Researcher: The target is a DnaA N-terminal domain-containing protein from Actinomycetota: MGLDLLTLKAQWNDVLDCLERKDRIAWMAFFDARLASFDGTVLFLDYSDARKFGSSHEYQQARISHLTALKESMTEVLGENIEIQEIA

The starting nanobody, numbered sequentially along its chain, is: QVQLQESGGGLVQPGGSLRLSCAASGFTFSDYLMSWVRQAPGEGREWVSSISVKTIFPYYADSVKGRFTIARDNVKNTLYLLMDSLKSDDTAVYYCARRDYMYDEVSWGQGTQVTVSS

Computed backbone of the complex, before any changes:
Amino acid sequence: MGLDLLTLKAQWNDVLDCLERKDRIAWMAFFDARLASFDGTVLFLDYSDARKFGSSHEYQQARISHLTALKESMTEVLGENIEIQEIA
Amino acid sequence: QVQLQESGGGLVQPGGSLRLSCAASGFTFSDYLMSWVRQAPGEGREWVSSISVKTIFPYYADSVKGRFTIARDNVKNTLYLLMDSLKSDDTAVYYCARRDYMYDEVSWGQGTQVTVSS
């Protein structure tokens, strides 16, 4: 399994498209992330960046509630089971 | 090379309407999630609306839902925000924004001022 951060970034719009089709509330919770790092197992998402649109604080609980939909979308698009953690 | 130019702002009375446009160039417009973000004087940026890439589905902040309509024209490379039932709380500079996940970048236009005042 040769996934790396660059590949994840290049395919992230496809992941979000898949997520949108499963759960539009989940899409709203995750779209504003920066893909900060990937260690081969865990993708770290960053919502604290000053470049954010100002939406991430309102959706933190929704992100926890909808994490399964995001993981399923990543599996469908990327073919791998990737864990997700959020950087403050 | 990425260029975003907003227009259509102005002074309007409460209850009024405005239509904002954002002309885009320097990239393949249809490949990108596009958003409107606003900033009132002395405040941080507030996400207003986004429109998705493939499904072209509109998303709105709760504060504008039911009053604003986002649209994109991928032939003319233009993003729109139709604003109805404007309130004084909508007074802000409105920015067109493009998020690029590959390079961790957001590209912004210069903004267009919307002022809602009686």

Modeller: All structures and binding outcomes here are computed predictions, not measurements.

Researcher: True or false: changing binder threonine 55 to arginine, tyrosine 59 to phenylalanine and methionine 102 to valine strengthens binding.

Modeller: True, predicted binding improves, and this becomes the working design. In CDR2, positions 55 and 59 lose hydrogen bonds to target Glu20, but Arg55 gains a salt bridge to target Asp17 and Phe59 keeps the ring's packing. In CDR3, Val102 retains target Lys9 while releasing Leu6 and Ala10. No substitution can be credited alone.

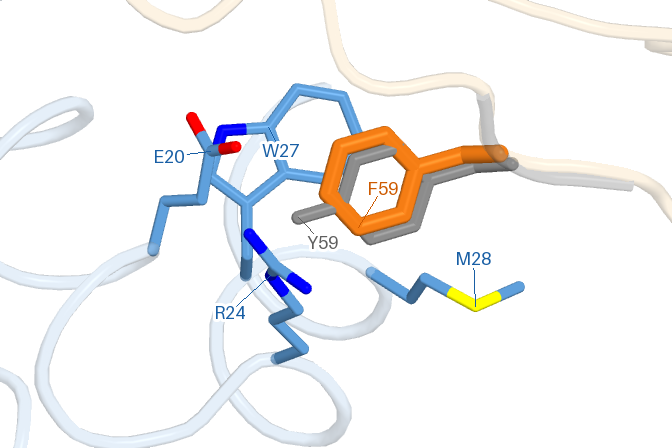
Tyrosine 59 to phenylalanine, with the old side chain gray, the new orange, and target Glu20, Arg24, Trp27 and Met28 blue. Throughout, dashed lines are the polar contacts of just the one model drawn; a bond that most other predictions lack is treated as absent in the text.

Researcher: Is a variant with phenylalanine 57 to glutamate, tyrosine 101 to methionine and valine 102 to lysine stronger than the working design?

Modeller: No, it is predicted to be far weaker, with no reliable placement. It removes rings that rest on target Arg24, Trp12 and Leu16, and Lys102 may repel target Lys9.

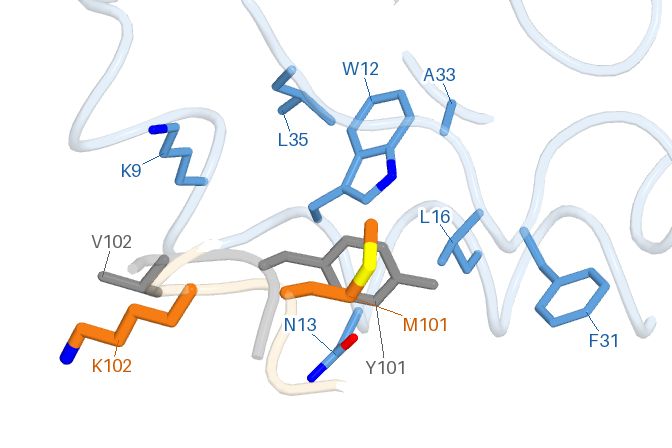
Tyrosine 101 to methionine and valine 102 to lysine, with target Lys9, Trp12, Leu16 and Phe31.

Researcher: If we introduce serine 52 to arginine, arginine 55 to glutamate and valine 106 to tryptophan, should the binder improve?

Modeller: No, expect a steep decline. The complex is uncertain, but Ser52's hydrogen bond to target Glu20 is given up, Glu55 would face acidic target Asp17, and Trp106 in CDR3 might crowd target Phe53.

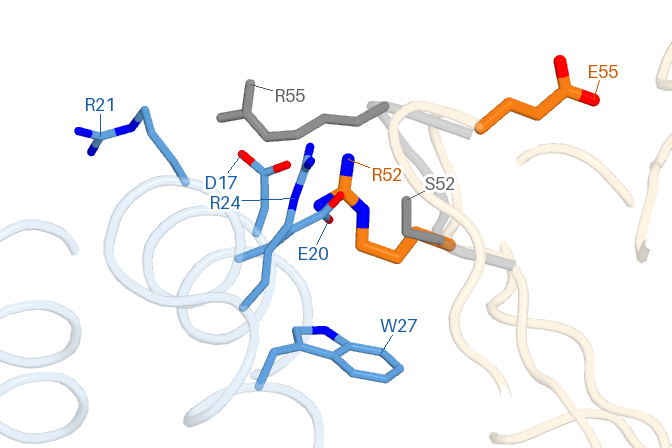
Arginine 55 to glutamate and serine 52 to arginine, laid onto the earlier pose beside target Asp17, Glu20 and Arg21.

Researcher: Do alanine 97 to tryptophan, arginine 99 to leucine and valine 102 to tryptophan, all in CDR3, affect binding at all?

Modeller: Yes, they weaken predicted binding. Both tryptophans add packing, but Leu99 cannot keep arginine's salt bridge to target Asp32. Binder Val106 and Trp108 leave target Phe53, and binder Asp104 switches its salt bridge from target Lys9 to Arg34. The extra bulk may displace the loop.

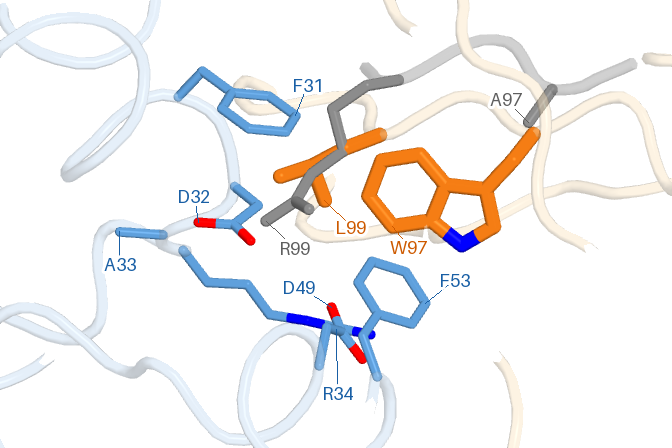
Arginine 99 to leucine and alanine 97 to tryptophan, with target Asp32, Arg34, Asp49 and Phe53.

Researcher: Is combining leucine 33 to isoleucine, aspartate 104 to leucine and valine 106 to tryptophan a gain or a loss?

Modeller: A large predicted loss, without a dependable bound structure. Leucine cannot replace the salt bridge from CDR3's Asp104 to target Lys9. The other substitutions may disturb CDR1's fit against target Trp27 and Phe31, and CDR3's against target Phe53.

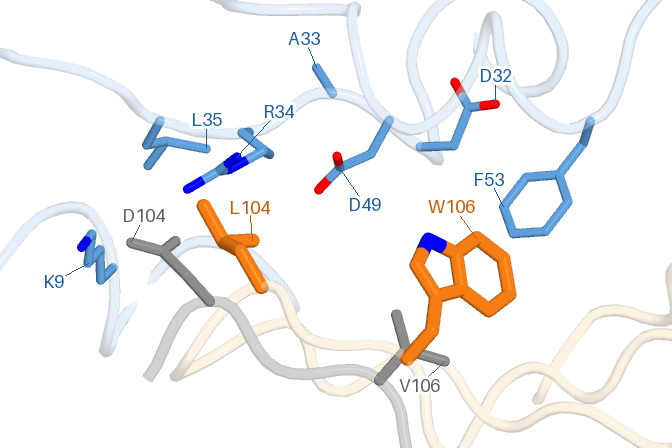
Aspartate 104 to leucine and valine 106 to tryptophan, with target Lys9, Arg34 and Phe53.

Researcher: With arginine 55 to serine alone, does the nanobody bind more tightly or more loosely?

Modeller: Neither; modelled binding is about the same, and Arg55 stays. Serine trades the salt bridge with target Asp17 for a hydrogen bond to Glu20 and removes a positive charge near target Arg21. These effects may cancel.

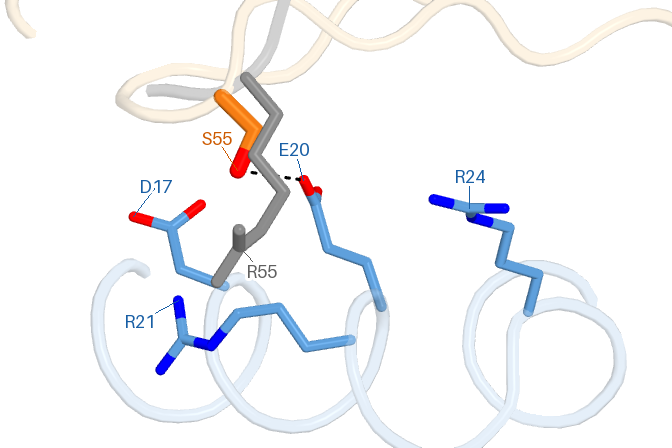
Arginine 55 to serine, with target Asp17, Glu20 and Arg21.

Researcher: True or false: serine 50 to threonine strengthens binding.

Modeller: True, computed binding improves, and Thr50 joins the working design. This CDR2 serine only grazes target Trp27 and Phe31, whereas threonine sits against both, its extra methyl plausibly filling a gap. Binder Arg99 does lose a hydrogen bond to target Ala33's backbone.

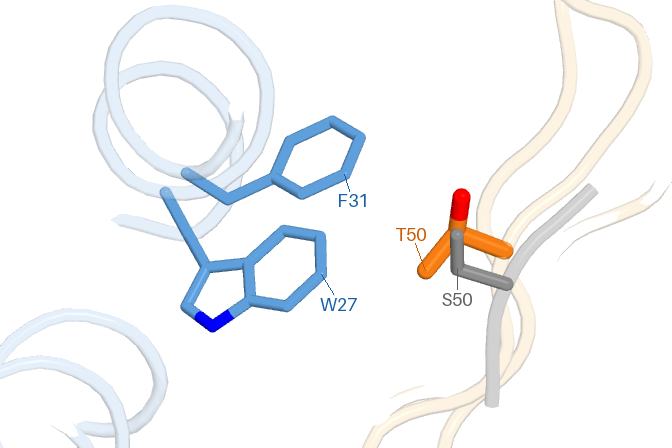
Serine 50 to threonine, with target Trp27 and Phe31.

Researcher: Is the variant with arginine 55 to serine, phenylalanine 57 to arginine and phenylalanine 59 to tyrosine a stronger binder?

Modeller: No, it is predicted to be weaker. Binder Tyr59 regains its hydrogen bond to target Glu20, but Arg57 lies close to target Arg24, where repulsion is plausible. Salt bridges to target Asp14 and Asp17 also disappear, so the blame cannot be assigned.

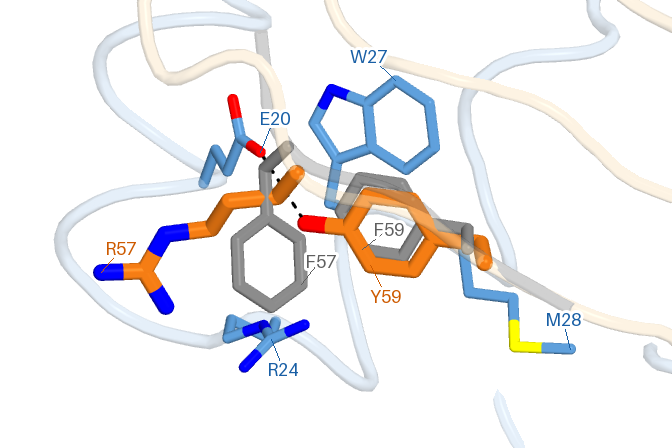
Phenylalanine 59 to tyrosine and phenylalanine 57 to arginine, with target Glu20, Arg24, Trp27 and Met28.

Researcher: If we introduce valine 102 to aspartate, should we expect improvement?

Modeller: No, expect a large decline. Valine leans on target Lys9, yet aspartate forms no salt bridge there, instead hydrogen bonding to target Ala10's backbone. That probably repays neither the lost packing nor the cost of stripping water from a carboxylate.

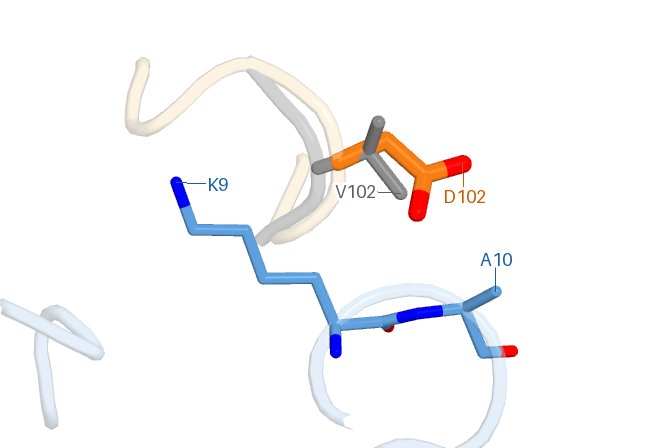
Valine 102 to aspartate, with target Lys9 and Ala10.

Researcher: Do phenylalanine 59 to methionine, arginine 99 to alanine and aspartate 104 to tyrosine do anything to binding?

Modeller: Yes, they greatly weaken it in the prediction, leaving the new contacts unknown. This step removes a ring lying against target Trp27 and Met28, along with salt bridges to target Asp32, Asp49 and Lys9.

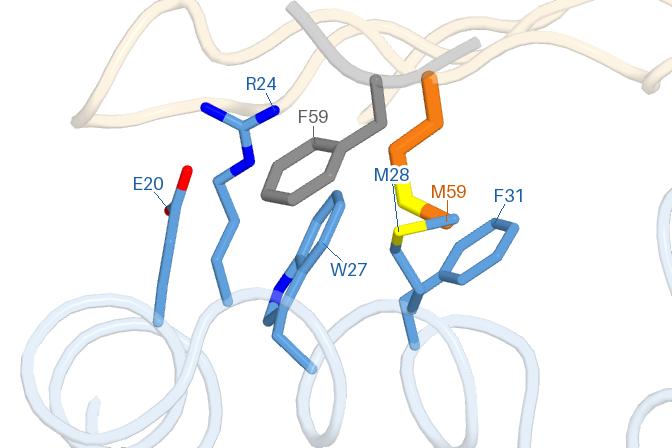
Phenylalanine 59 to methionine, with target Glu20, Arg24, Trp27 and Met28.

Researcher: Are aspartate 31 to lysine, serine 35 to asparagine and valine 106 to leucine together a gain or a loss?

Modeller: A large computed loss. In CDR1, position 31 still only brushes target Asn13, while Asn35 now rests on target Phe53, which Leu106 also contacts. Framework Arg45 loses target Lys52, and framework Trp47 loses target Met28 and Tyr59. The substituted residues' own contacts do not explain the drop.

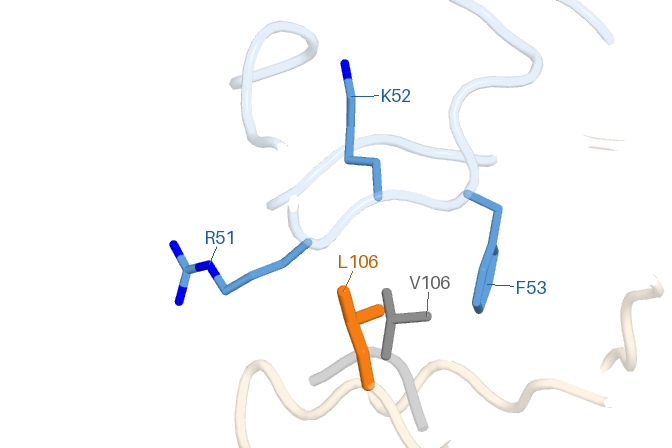
Valine 106 to leucine, with target Arg51, Lys52 and Phe53.

Researcher: Do serine 52 to glutamine, arginine 55 to lysine and arginine 99 to lysine make binding tighter or looser?

Modeller: Looser, as modelled. Gln52 touches target Glu20 without serine's hydrogen bond, Lys55 misses target Asp17, and Lys99 pairs with target Asp32 but no longer Asp49. Conserving polarity or charge apparently does not conserve the geometry.

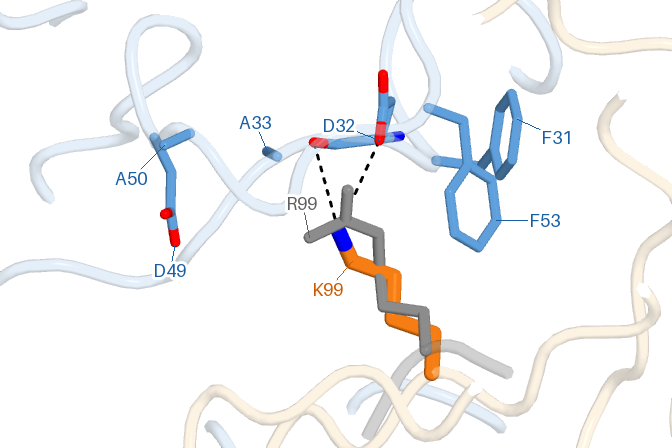
Arginine 99 to lysine, with target Asp32, Asp49 and Phe53.

Researcher: True or false: threonine 50 to serine, arginine 99 to lysine and tyrosine 101 to arginine strengthen binding.

Modeller: False; predicted binding gets far weaker, and no trustworthy complex emerges. Threonine's methyl goes and position 99 shortens, while Arg101 would bring charge to target Trp12 and Leu16, a nonpolar patch that probably suits a ring better.

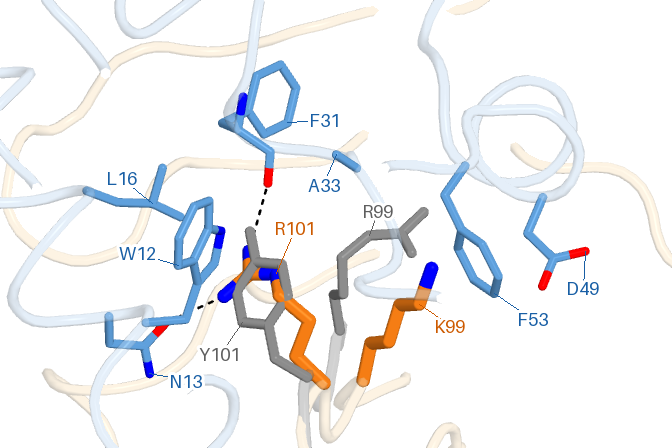
Tyrosine 101 to arginine and arginine 99 to lysine, with target Trp12, Leu16, Phe31 and Asp49.

Researcher: Is a variant with threonine 50 to serine, arginine 55 to serine and arginine 99 to isoleucine stronger than the working design?

Modeller: Yes, it is predicted to be stronger, and all three carry forward. Ile99 exchanges salt bridges with target Asp32 and Asp49 for nonpolar contact with target Phe31 and Phe53. Ser50 keeps target Trp27 but releases Phe31, and Ser55 gives up target Asp17, while neighbouring binder Ile56 gains a backbone hydrogen bond to target Glu20. Better aromatic burial and a resettled CDR2 could both contribute; this step does not separate them.

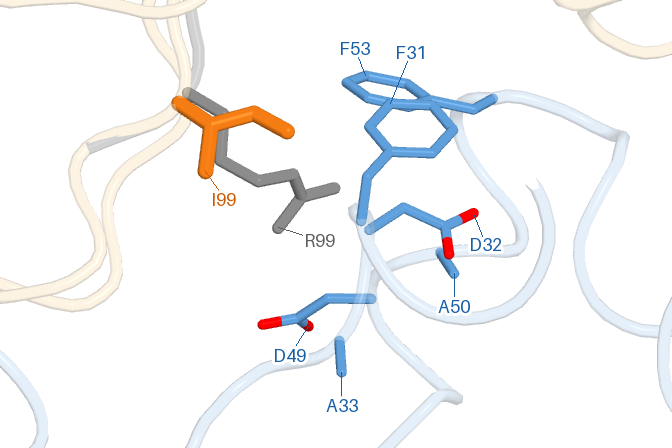
Arginine 99 to isoleucine, with target Phe31, Asp32, Asp49 and Phe53.

Researcher: If we introduce isoleucine 56 to asparagine, phenylalanine 59 to aspartate and tyrosine 101 to tryptophan, should binding improve?

Modeller: No, expect a severe decline, with the binder's placement unresolved. Asp59 would replace a well-packed ring with negative charge near target Glu20. Asn56 may lose isoleucine's packing on target Arg21, and Trp101 lacks the hydroxyl that likely bonds to target Phe31's backbone.

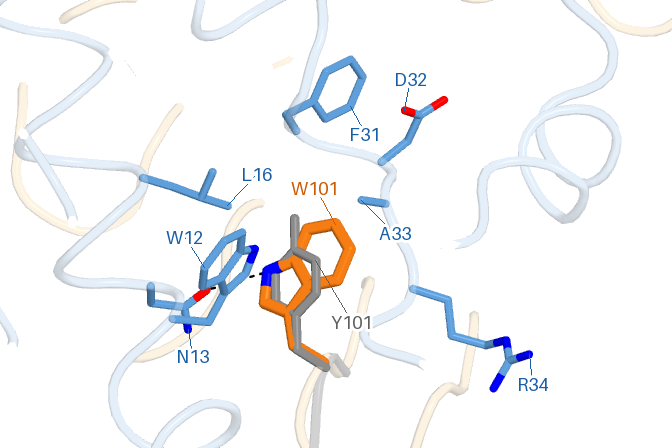
Tyrosine 101 to tryptophan, with target Trp12, Asn13, Leu16 and Phe31.

Researcher: Does tyrosine 101 to phenylalanine alone do anything?

Modeller: Yes, it weakens computed binding. The ring still lies against target Trp12, Asn13 and Leu16, but the hydrogen bond to target Phe31's backbone is gone. Since only the hydroxyl is removed, that bond probably matters.

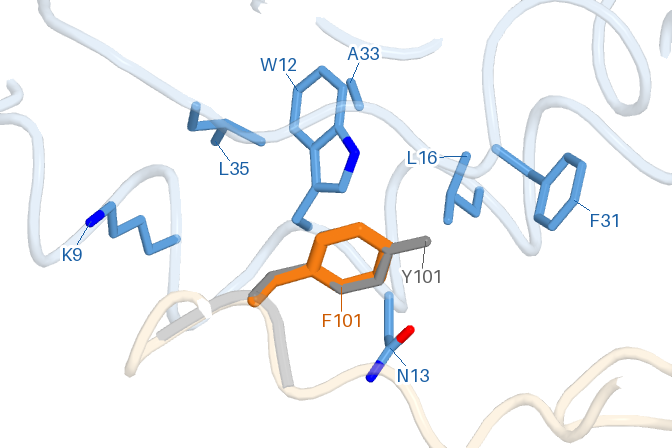
Tyrosine 101 to phenylalanine, with target Trp12, Asn13, Leu16 and Phe31.

Researcher: Is aspartate 104 to asparagine a gain or a loss?

Modeller: A large predicted loss. Asparagine still touches target Arg34 and hydrogen bonds to target Leu35's backbone, but forfeits salt bridges to target Lys9 and Arg34. Binder Ile56 also loses its contacts. With side chains so similar in size, charge is the likely difference.

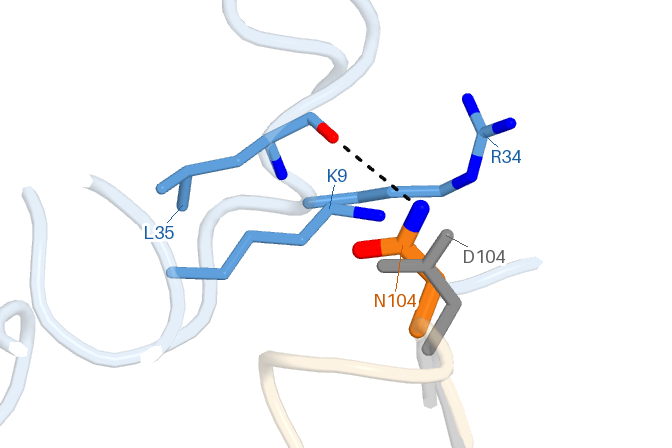
Aspartate 104 to asparagine, with target Lys9, Arg34 and Leu35.

Researcher: Which design is best overall?

Modeller: The one carrying threonine 55 to serine, tyrosine 59 to phenylalanine, arginine 99 to isoleucine and methionine 102 to valine. Its interface is confidently modelled, and it is predicted to bind far better than the start: QVQLQESGGGLVQPGGSLRLSCAASGFTFSDYLMSWVRQAPGEGREWVSSISVKSIFPFYADSVKGRFTIARDNVKNTLYLLMDSLKSDDTAVYYCARIDYVYDEVSWGQGTQVTVSS

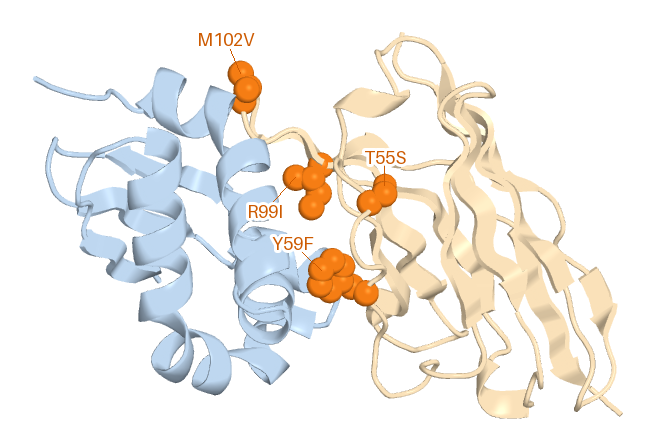
The final complex, with the target pale blue, the binder pale orange and the substituted side chains as orange spheres.

Researcher: What does this target want from a binder?

Modeller: The predictions favor nonpolar cover for target Trp27, Phe31 and Phe53, supplied by binder Leu33, Phe59, Ile99 and Val106, together with framework Val37, Trp47 and Trp108. Threonine at 50 helps in the one background where it is isolated. Around target Glu20 and Arg24, the favored CDR2 offers Ser52, backbone hydrogen bonds and rings at 57 and 59, though that evidence comes from combined substitutions. Position 55 accepts serine or arginine.

The clearest preferences lie in CDR3: tyrosine with its hydroxyl at 101, valine over aspartate at 102, and a negative charge at 104 for target Lys9 and Arg34. The predictions argue against neutralizing that charge and, less decisively, against added bulk around target Phe53 or like charges beside target Asp17, Glu20 and Arg24.